The target was bifunctional adenosylcobinamide kinase/adenosylcobinamide-phosphate guanylyltransferase from Agathobacter.

Target sequence: MSVTKQEKSKMTVLVIGGSGSGKSSFAEDILEKFPESRKYYIATMQIYDEEGKKKVERHRRIRKEKGFFTIESPTDVHKNCIKADIKKKDSAAILECISNLVANEMFKEDVIYDRDTVAEKVKSDLCEMISEFNDIVIVSNNVFDDGIDYDDTTTAYISAMGEINRFLAQNADEVHEVVAGIPIQIK

Starting minibinder: SIEEQAEELVEALAEARSEDNNNQEEWDEAIKELLELGKDSEEMQREVVRQMEIQGVNTTDVLRSALQFVAKNGDKDSFDTFKYLIQLLDSD

This is the structural model for those sequences.
């Protein structure tokens, strides 16, 4: 009985768009419409300097004023969600953004991780992370996908992004592409 | 000033890809300069992105070239600069 109740109420939404497309605003609107009382913002950006620290603190405060909890997860998105002790039935999330996560996982410290390692790790982490929430919206970027063959490392990042985006689109209940502020539902 | 440095850097990128010019050596040199000036400077990178929009420099082409440079050199500072440029593309 308990297993079927939890599995029946899950919604996964993918929002894709380029820079300045309005994808973040659209995805946040989706998050706010989810029925759960606890809303989580999973932030994949990294902090690089003191000005970045101030920006993160300001954004965290603004989100808290909106009633959002923030999970800071440049990498290892599942592990960081587990640390938050999430109550699935009461919790919905937004993840922003897949392109940052993939870059952070691929270019770690002074090491470049190979395409397959990154794609499999991120897909596995995302699958586990999605299961921690009743409803979730995930934001991704498609600006690099032009079908051109590049050198090994450039191809690795672009290829990993494409594979992860396809994985998310296949597993999402809804997929929206946002172009110039206009959302177009593709799935 | 950071504004002037960013403007001059982006002017070099624009000139290397101008209507009558496609100079890969000048382009690559400007990309190297971008990565060097941009590391640990959020303000510099924000201003470079702003200038690319003003001057019509293709940001995707810049990011692809930066990715190629990062892959070739492999140091943490260049990784951080590339990752931060991606964050600017996905900003609110």
């Amino acid at each position: 009985m308990s297993v079927t109740k939890q599995e029946k109420s899950k919604m996964t939404v993918l929002v894709i768009g380029g820079s300045g497309s309005g994808k973040s605003s659209f995805a946040e609107d989706i998050l706010e419409k989810f029925p759960e009382s606890r809303k989580y913002y999973i932030a994949t950006m990294q902090i690089y300097d003191e000005e970045g620290k101030k920006k993160v603190e300001r954004h965290r405060r603004i989100r808290k004023e909106k009633g959002f909890f923030t999970i800071e997860s440049p990498t290892d998105v599942h592990k960081n969600c587990i640390k938050a002790d999430i109550k699935k039935k009461d919790s919905a999330a937004i993840l922003e953004c897949i392109s940052n996560l993939v870059a952070n996982e691929m270019f770690k410290e002074d090491v470049i991780y190979d395409r397959d390692t990154v794609a499999e790790k991120v897909k596995s982490d995302l699958c586990e992370m999605i299961s921690e929430f009743n409803d979730i919206v995930i934001v991704s970027n498609n600006v690099f996908d032009d079908g051109i063959d590049y050198d090994d490392t450039t191809t690795a990042y672009i290829s990993a992004m494409g594979e992860i985006n396809r994985f998310l689109a296949q597993n999402a209940d809804e997929v929206h592409e946002v172009v110039a502020g206009i959302p177009i539902q593709i799935k | 000033s950071i504004e002037e440095q960013a403007e001059e850097l982006v002017e070099a990128l624009a000139e290397a890809r101008s209507e009558d010019n496609n100079n890969q050596e000048e382009w690559d040199e400007a990309i190297k300069e971008l990565l060097e000036l941009g590391k640990d400077s959020e303000e510099m990178q924000r201003e470079v992105v702003r200038q690319m929009e003003i001057q019509g420099v293709n940001t995707t082409d810049v990011l692809r070239s930066a990715l190629q440079f990062v892959a070739k050199n492999g140091d943490k500072d260049s990784f951080d600069t590339f990752k931060y440029l991606i964050q600017l593309l996905d900003s609110d």

All structures and binding outcomes here were computed, and none was measured experimentally.

Step 1. Once p.Thr60Asn + p.Phe82Trp was in the binder, predicted affinity was higher, and this variant became the running best. On binder helix 5, Phe82 had rested against target Phe107. Tryptophan also reached target Ala103, Thr154 and Tyr157, hydrogen-bonding to the threonine. Position 60, on helix 4, only grazed the target either way, so the larger ring was the likelier contributor, although the mutations were not separated.

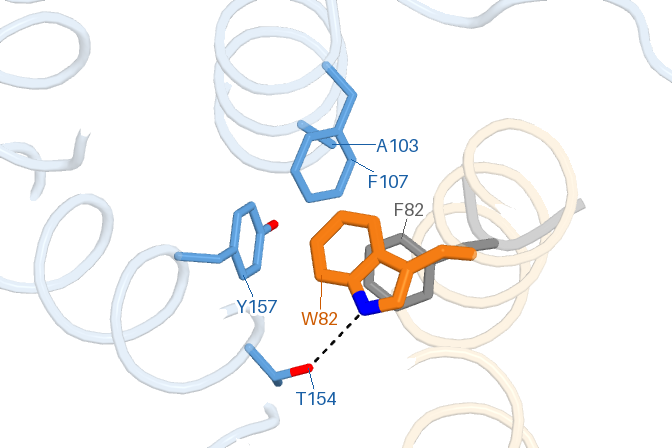
The p.Phe82Trp site, with the old side chain gray, the new one orange, and target Ala103, Phe107, Thr154 and Tyr157 blue. These views use one predicted model apiece and draw its polar contacts as dashes; the description keeps to bonds found in a majority of the models.

Step 2. With p.Lys83Arg, modelled binding came out about equal to the running best, so lysine stayed. Both helix 5 residues touched target Ala103 and Phe107 and hydrogen-bonded to the latter's backbone, suggesting that either long, positive side chain could serve. Arginine's extra contact with target Tyr48 brought no net benefit.

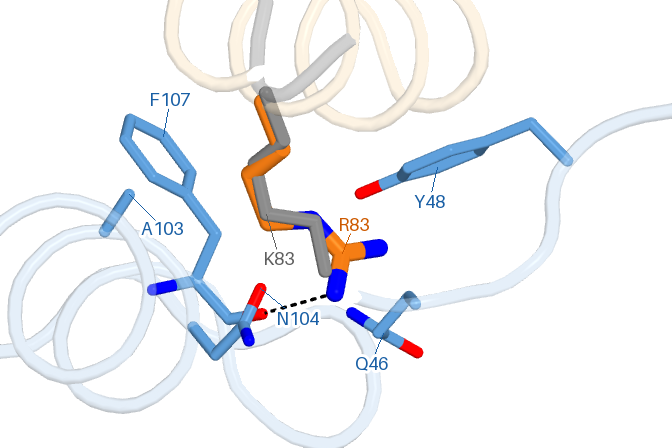
The p.Lys83Arg site with target Tyr48, Ala103 and Phe107.

Step 3. In the p.Gln68Ala + p.Trp82Phe + p.Asp90Ser variant, predicted recognition of the target was poorer, and it was discarded. Ala68, on helix 4, lost a hydrogen bond to the backbone of target Asp149, and Phe82 reached only target Phe107. Ser90, on helix 5, gave up aspartate's salt bridge to target Lys23 and hydrogen bond to Asn141. Any of these losses could have mattered.

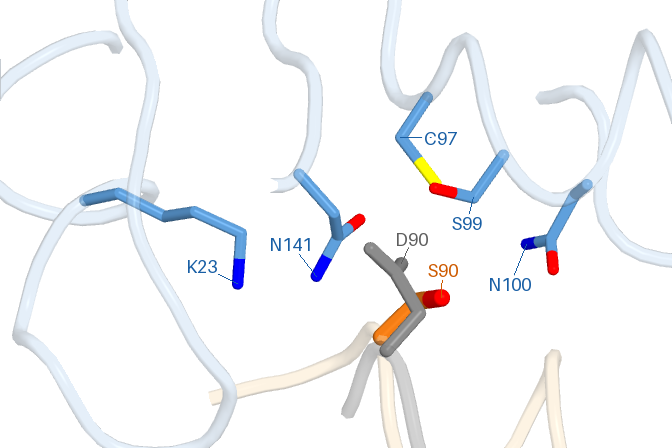
The p.Asp90Ser site with target Lys23, Ser99 and Asn141.

Step 4. The p.Glu42Arg + p.Arg46Asn + p.Arg64Leu variant was a keeper, predicted to bind better. On helix 3, replacing Glu42 removed a negative charge beside target Asp49 and Glu51, though Asn46 forfeited a salt bridge to that glutamate. On helix 4, Leu64 traded arginine's salt bridge with target Asp146 for packing against Tyr150, Thr154 and Ile158. Both reduced repulsion and hydrophobic burial plausibly helped.

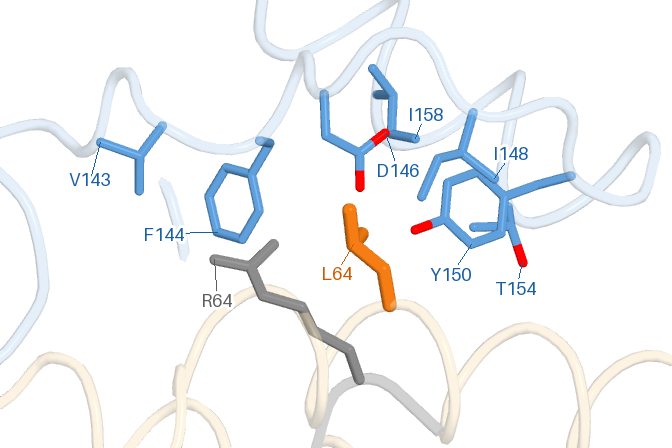
The p.Arg64Leu site with target Asp146, Tyr150, Thr154 and Ile158.

Step 5. The binder was changed by p.Glu29Ala + p.Ser91Glu. Computed binding improved, and both were carried forward. Position 29, on helix 2, had no lasting target contact before or after. In the binder's tail, Ser91 had merely brushed target Ser24, whereas glutamate formed a salt bridge with target Lys55, the likelier source of the gain.

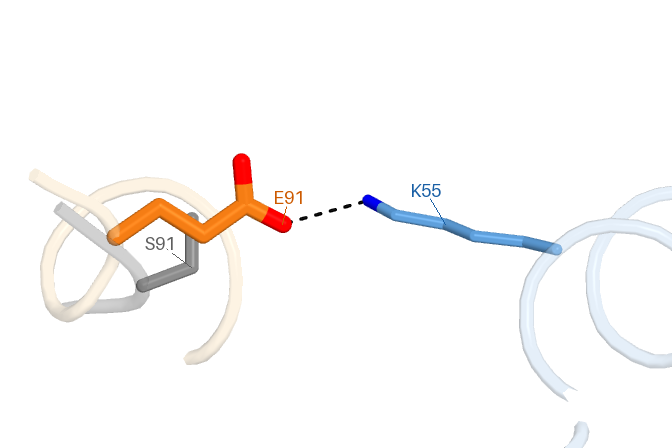
The p.Ser91Glu site with target Lys55.

Step 6. The change was p.Leu64Ala + p.Ala71Val. The predicted hold on the target was far looser, and the running best stood. Ala64 still met target Tyr150 but no longer reached Thr154 or Ile158, while position 71, also on helix 4, stayed against target Thr153. Lost hydrophobic packing offered one explanation, though valine's bulk may also have hurt.

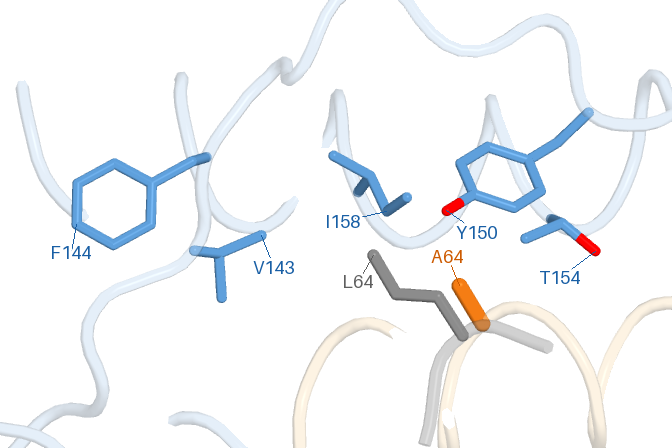
The p.Leu64Ala site with target Tyr150, Thr154 and Ile158.

Step 7. Once p.Arg42Ser + p.Ser65Asp + p.Ile86Arg was in the sequence, expected affinity was far lower, and the set was rejected. Previously, Arg42 had paired with target Asp49, Ser65 on helix 4 had skimmed target Tyr150, and Ile86 on helix 5 had leaned on target Ser99. The variant could not be placed reliably, so a poor fit for the long, charged Arg86 remained a guess.

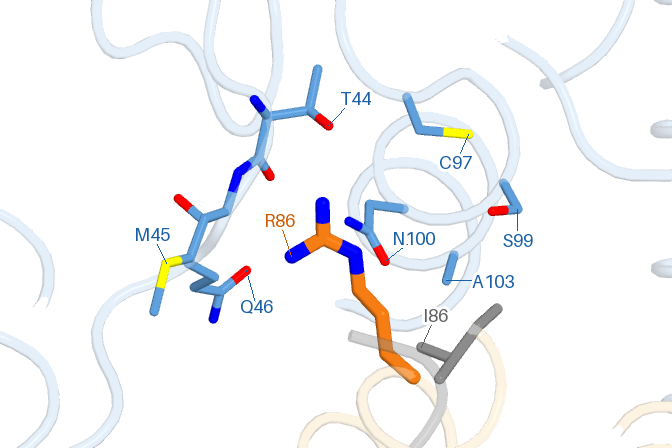
The p.Ile86Arg site, overlaid on the earlier design's pose, with target Ser99, Asn100 and Ala103.

Step 8. With p.Leu67Lys + p.Ile86Val, predicted binding came out far weaker than for the running best, and neither was kept. Leu67, on helix 4, had nestled against target Phe107, Thr154 and Tyr157, and Ile86 against target Ser99. No trustworthy arrangement emerged, but burying lysine's charge in that largely hydrophobic patch would probably be costly.

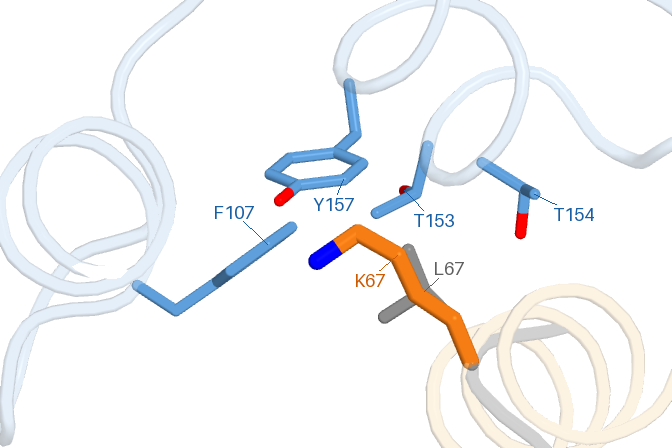
The p.Leu67Lys site, overlaid on the earlier design's pose, with target Phe107, Thr154 and Tyr157.

Step 9. In the p.Gln87Val + p.Leu89Gln variant, modelled recognition was much poorer, and both helix 5 mutations were dropped. Gln87 had touched target Met45 and hydrogen-bonded to the backbone of Gln46, a bond valine's side chain cannot make. Leu89 had lain against target Ser19. The variant's placement was too uncertain to show which change mattered.

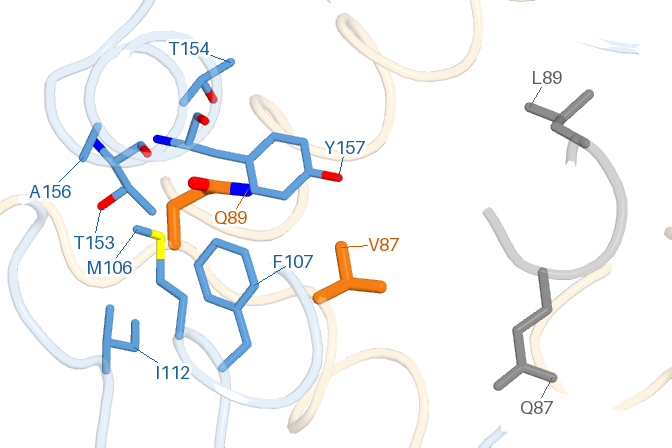
The p.Gln87Val + p.Leu89Gln variant, overlaid on the earlier design's pose, with target Phe107, Thr154 and Tyr157.

Step 10. The p.Asn46Arg variant was predicted to bind better and became the running best. Asparagine had made no stable contact, whereas the restored arginine lay against target Glu51 and took over binder Arg42's salt bridge to target Asp49. This lone mutation suggested that the acidic patch suited a positive residue here, and that step 4 had succeeded despite removing it.

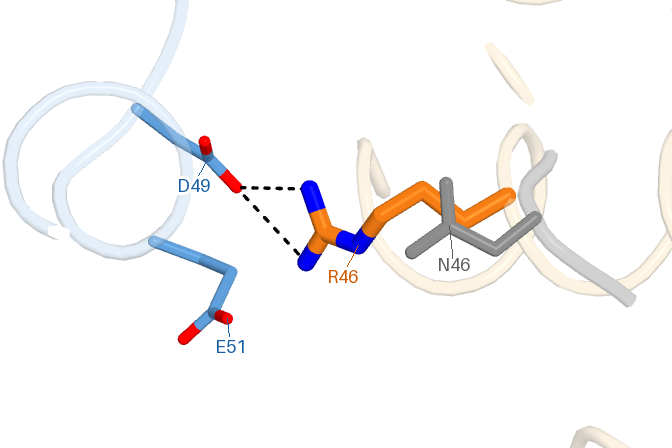
The p.Asn46Arg site with target Asp49 and Glu51.

Step 11. The binder was changed by p.Ala71Ile. Computed binding was impaired, so alanine stayed. Both residues touched target Thr153, but binder Gln68 lost its backbone hydrogen bond to target Thr154, and binder Lys83 lost its packing against target Ala103 and Asn104. The branched side chain may have nudged the binder out of position.

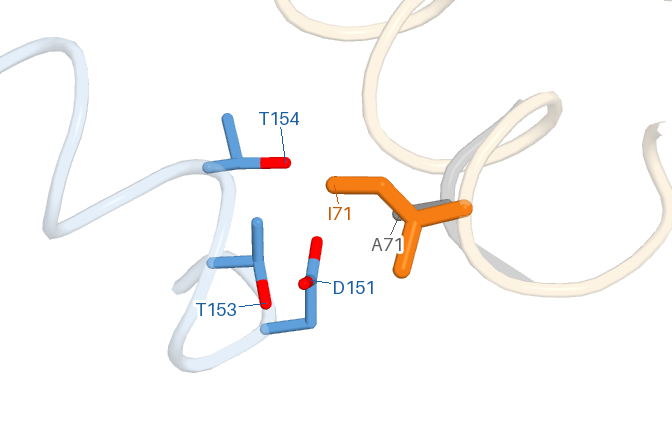
The p.Ala71Ile site with target Asp151, Thr153 and Thr154.

Step 12. The change was p.Trp82Leu + p.Lys83Phe. The modelled hold was far looser, and the pair was rejected. Trp82 had covered target Ala103, Phe107 and Tyr157, while Lys83 had bonded to the backbone of target Phe107. Leucine offers less surface and phenylalanine's ring cannot donate that hydrogen bond, but no dependable complex was available to check either explanation.

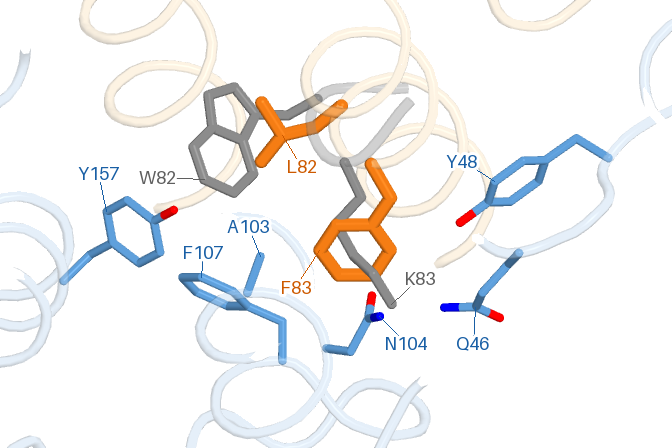
The p.Trp82Leu + p.Lys83Phe sites with target Ala103, Asn104, Phe107 and Tyr157.

Step 13. Once p.Leu63Val + p.Gln87Phe was in the sequence, predicted affinity was lower, leaving the running best unchanged. Val63, on helix 4, lost only a glancing contact with target Phe144. Phe87 still touched target Met45 and reached Lys55, but lost Tyr48, Asn100 and the hydrogen bond to Gln46. As in step 9, glutamine's polar tip seemed hard to replace.

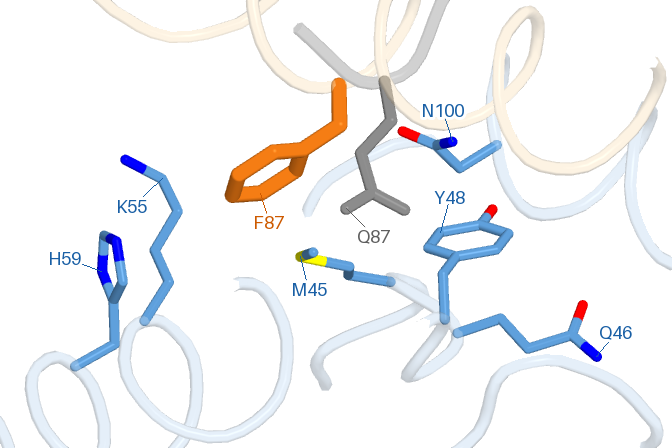
The p.Gln87Phe site with target Met45, Gln46, Tyr48, Lys55 and Asn100.

Step 14. With p.Lys32Ala + p.Asp80Lys + p.Ile86Val + p.Asp90Ser, computed binding came out stronger, and all four joined the running best. Position 32, on helix 2, remained out of steady contact, and position 80, on helix 5, stayed against target Tyr48. Val86 kept target Ser99 and exchanged Tyr157 for Ala103. Ser90 lost the salt bridge to target Lys23 but hydrogen-bonded to it through the binder backbone, and also bonded to target Asn100. Binder Lys76 gained a salt bridge to target Asp110. No mutation could be credited alone, but Ser90 and Val86 were tolerated here, suggesting that their companions drove the losses in steps 3 and 8.

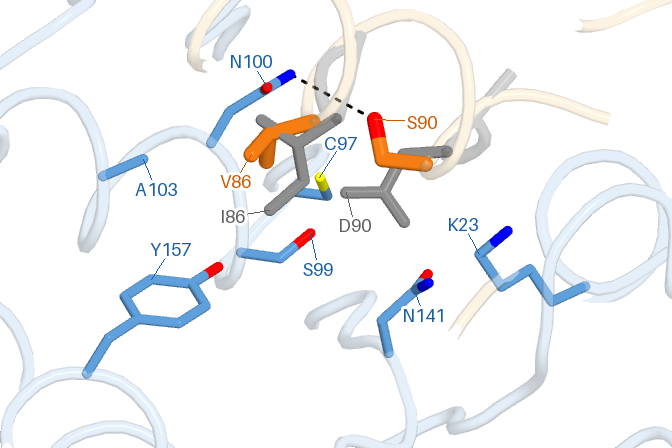
The p.Ile86Val + p.Asp90Ser sites with target Lys23, Ser99, Asn100 and Ala103.

Step 15. In the p.Ala71Ile + p.Trp82Phe variant, predicted recognition was far poorer, and it was set aside. Ile71 added a contact with target Asp151, while Phe82 kept target Phe107 but lost Ala103 and Tyr157. The decline exceeded that for Ile71 alone in step 11, again pointing to tryptophan's value, although the backgrounds differed.

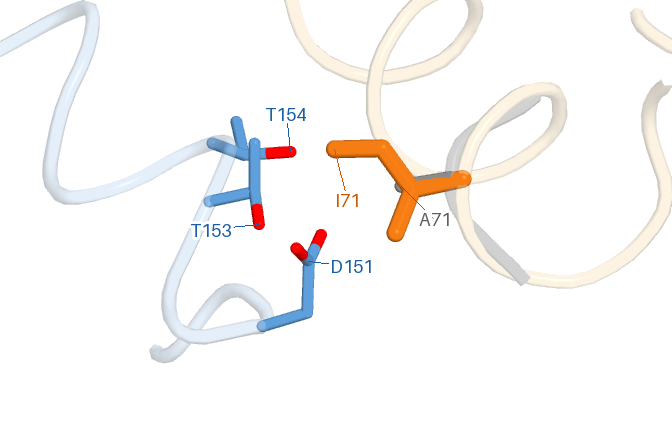
The p.Ala71Ile site with target Asp151, Thr153 and Thr154.

Step 16. The p.Arg42Pro + p.Leu67Ala + p.Gln68Ala + p.Tyr84Met variant was dropped, with much worse predicted binding. The alanines gave up contacts with target Phe107, Tyr150, Asp151, Thr154 and Tyr157, and only grazed Thr155. Pro42 kept target Asp49 but lost Tyr48, which position 84 on helix 5 still touched. Stripping helix 4 of its packing probably hurt, and proline may also have distorted helix 3.

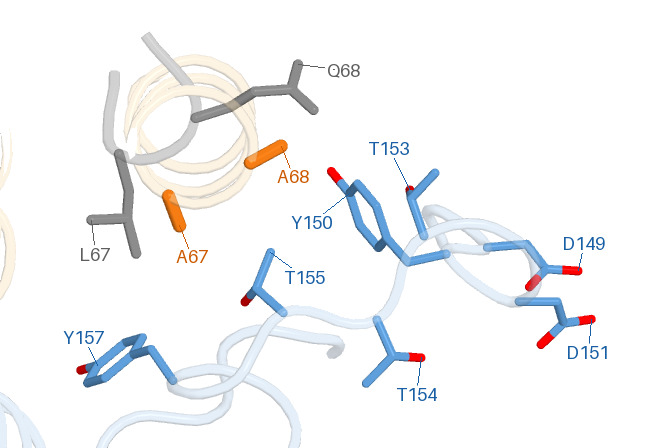
The p.Leu67Ala + p.Gln68Ala sites with target Tyr150, Asp151, Thr154 and Tyr157.

The best design overall came from step 14 and was predicted to bind far better than the start, with a confidently modelled interface.

Final sequence: SIEEQAEELVEALAEARSEDNNNQEEWDAAIAELLELGKDSREMQREVVRQMEIQGVNTNDVLLSALQFVAKNGDKDSFKTWKYLVQLLSED

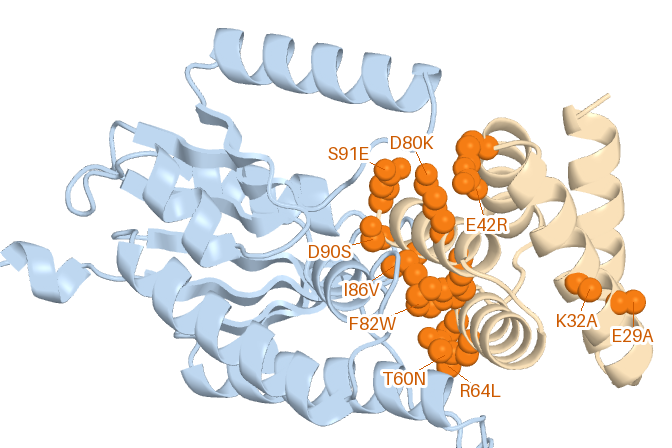
The whole final complex, with the target pale blue, the binder pale orange and side chains that differ from the start as orange spheres.

The predictions favored hydrophobic coverage of target Phe107, Tyr150, Tyr157 and Ile158, supplied by binder Leu64, Leu67 and a large aromatic residue at 82. Around that core, they favored hydrogen bonds to the target backbone from binder Gln68, Gln87 and lysine or arginine at 83. They also favored complementary charges, with binder Arg42 and Arg46 near target Asp49 and binder Glu91 near target Lys55. Binder position 71 did best as alanine, while 86 accommodated isoleucine or valine and 90 aspartate or serine.

Binder changes to avoid, by these predictions, were added bulk at 71, smaller side chains at 64, 67 or 82, charge at 67 or 86, and nonpolar residues at 83 or 87. Only positions 46, 71 and 83 were tested alone, so the other preferences remained inferences from combined mutations.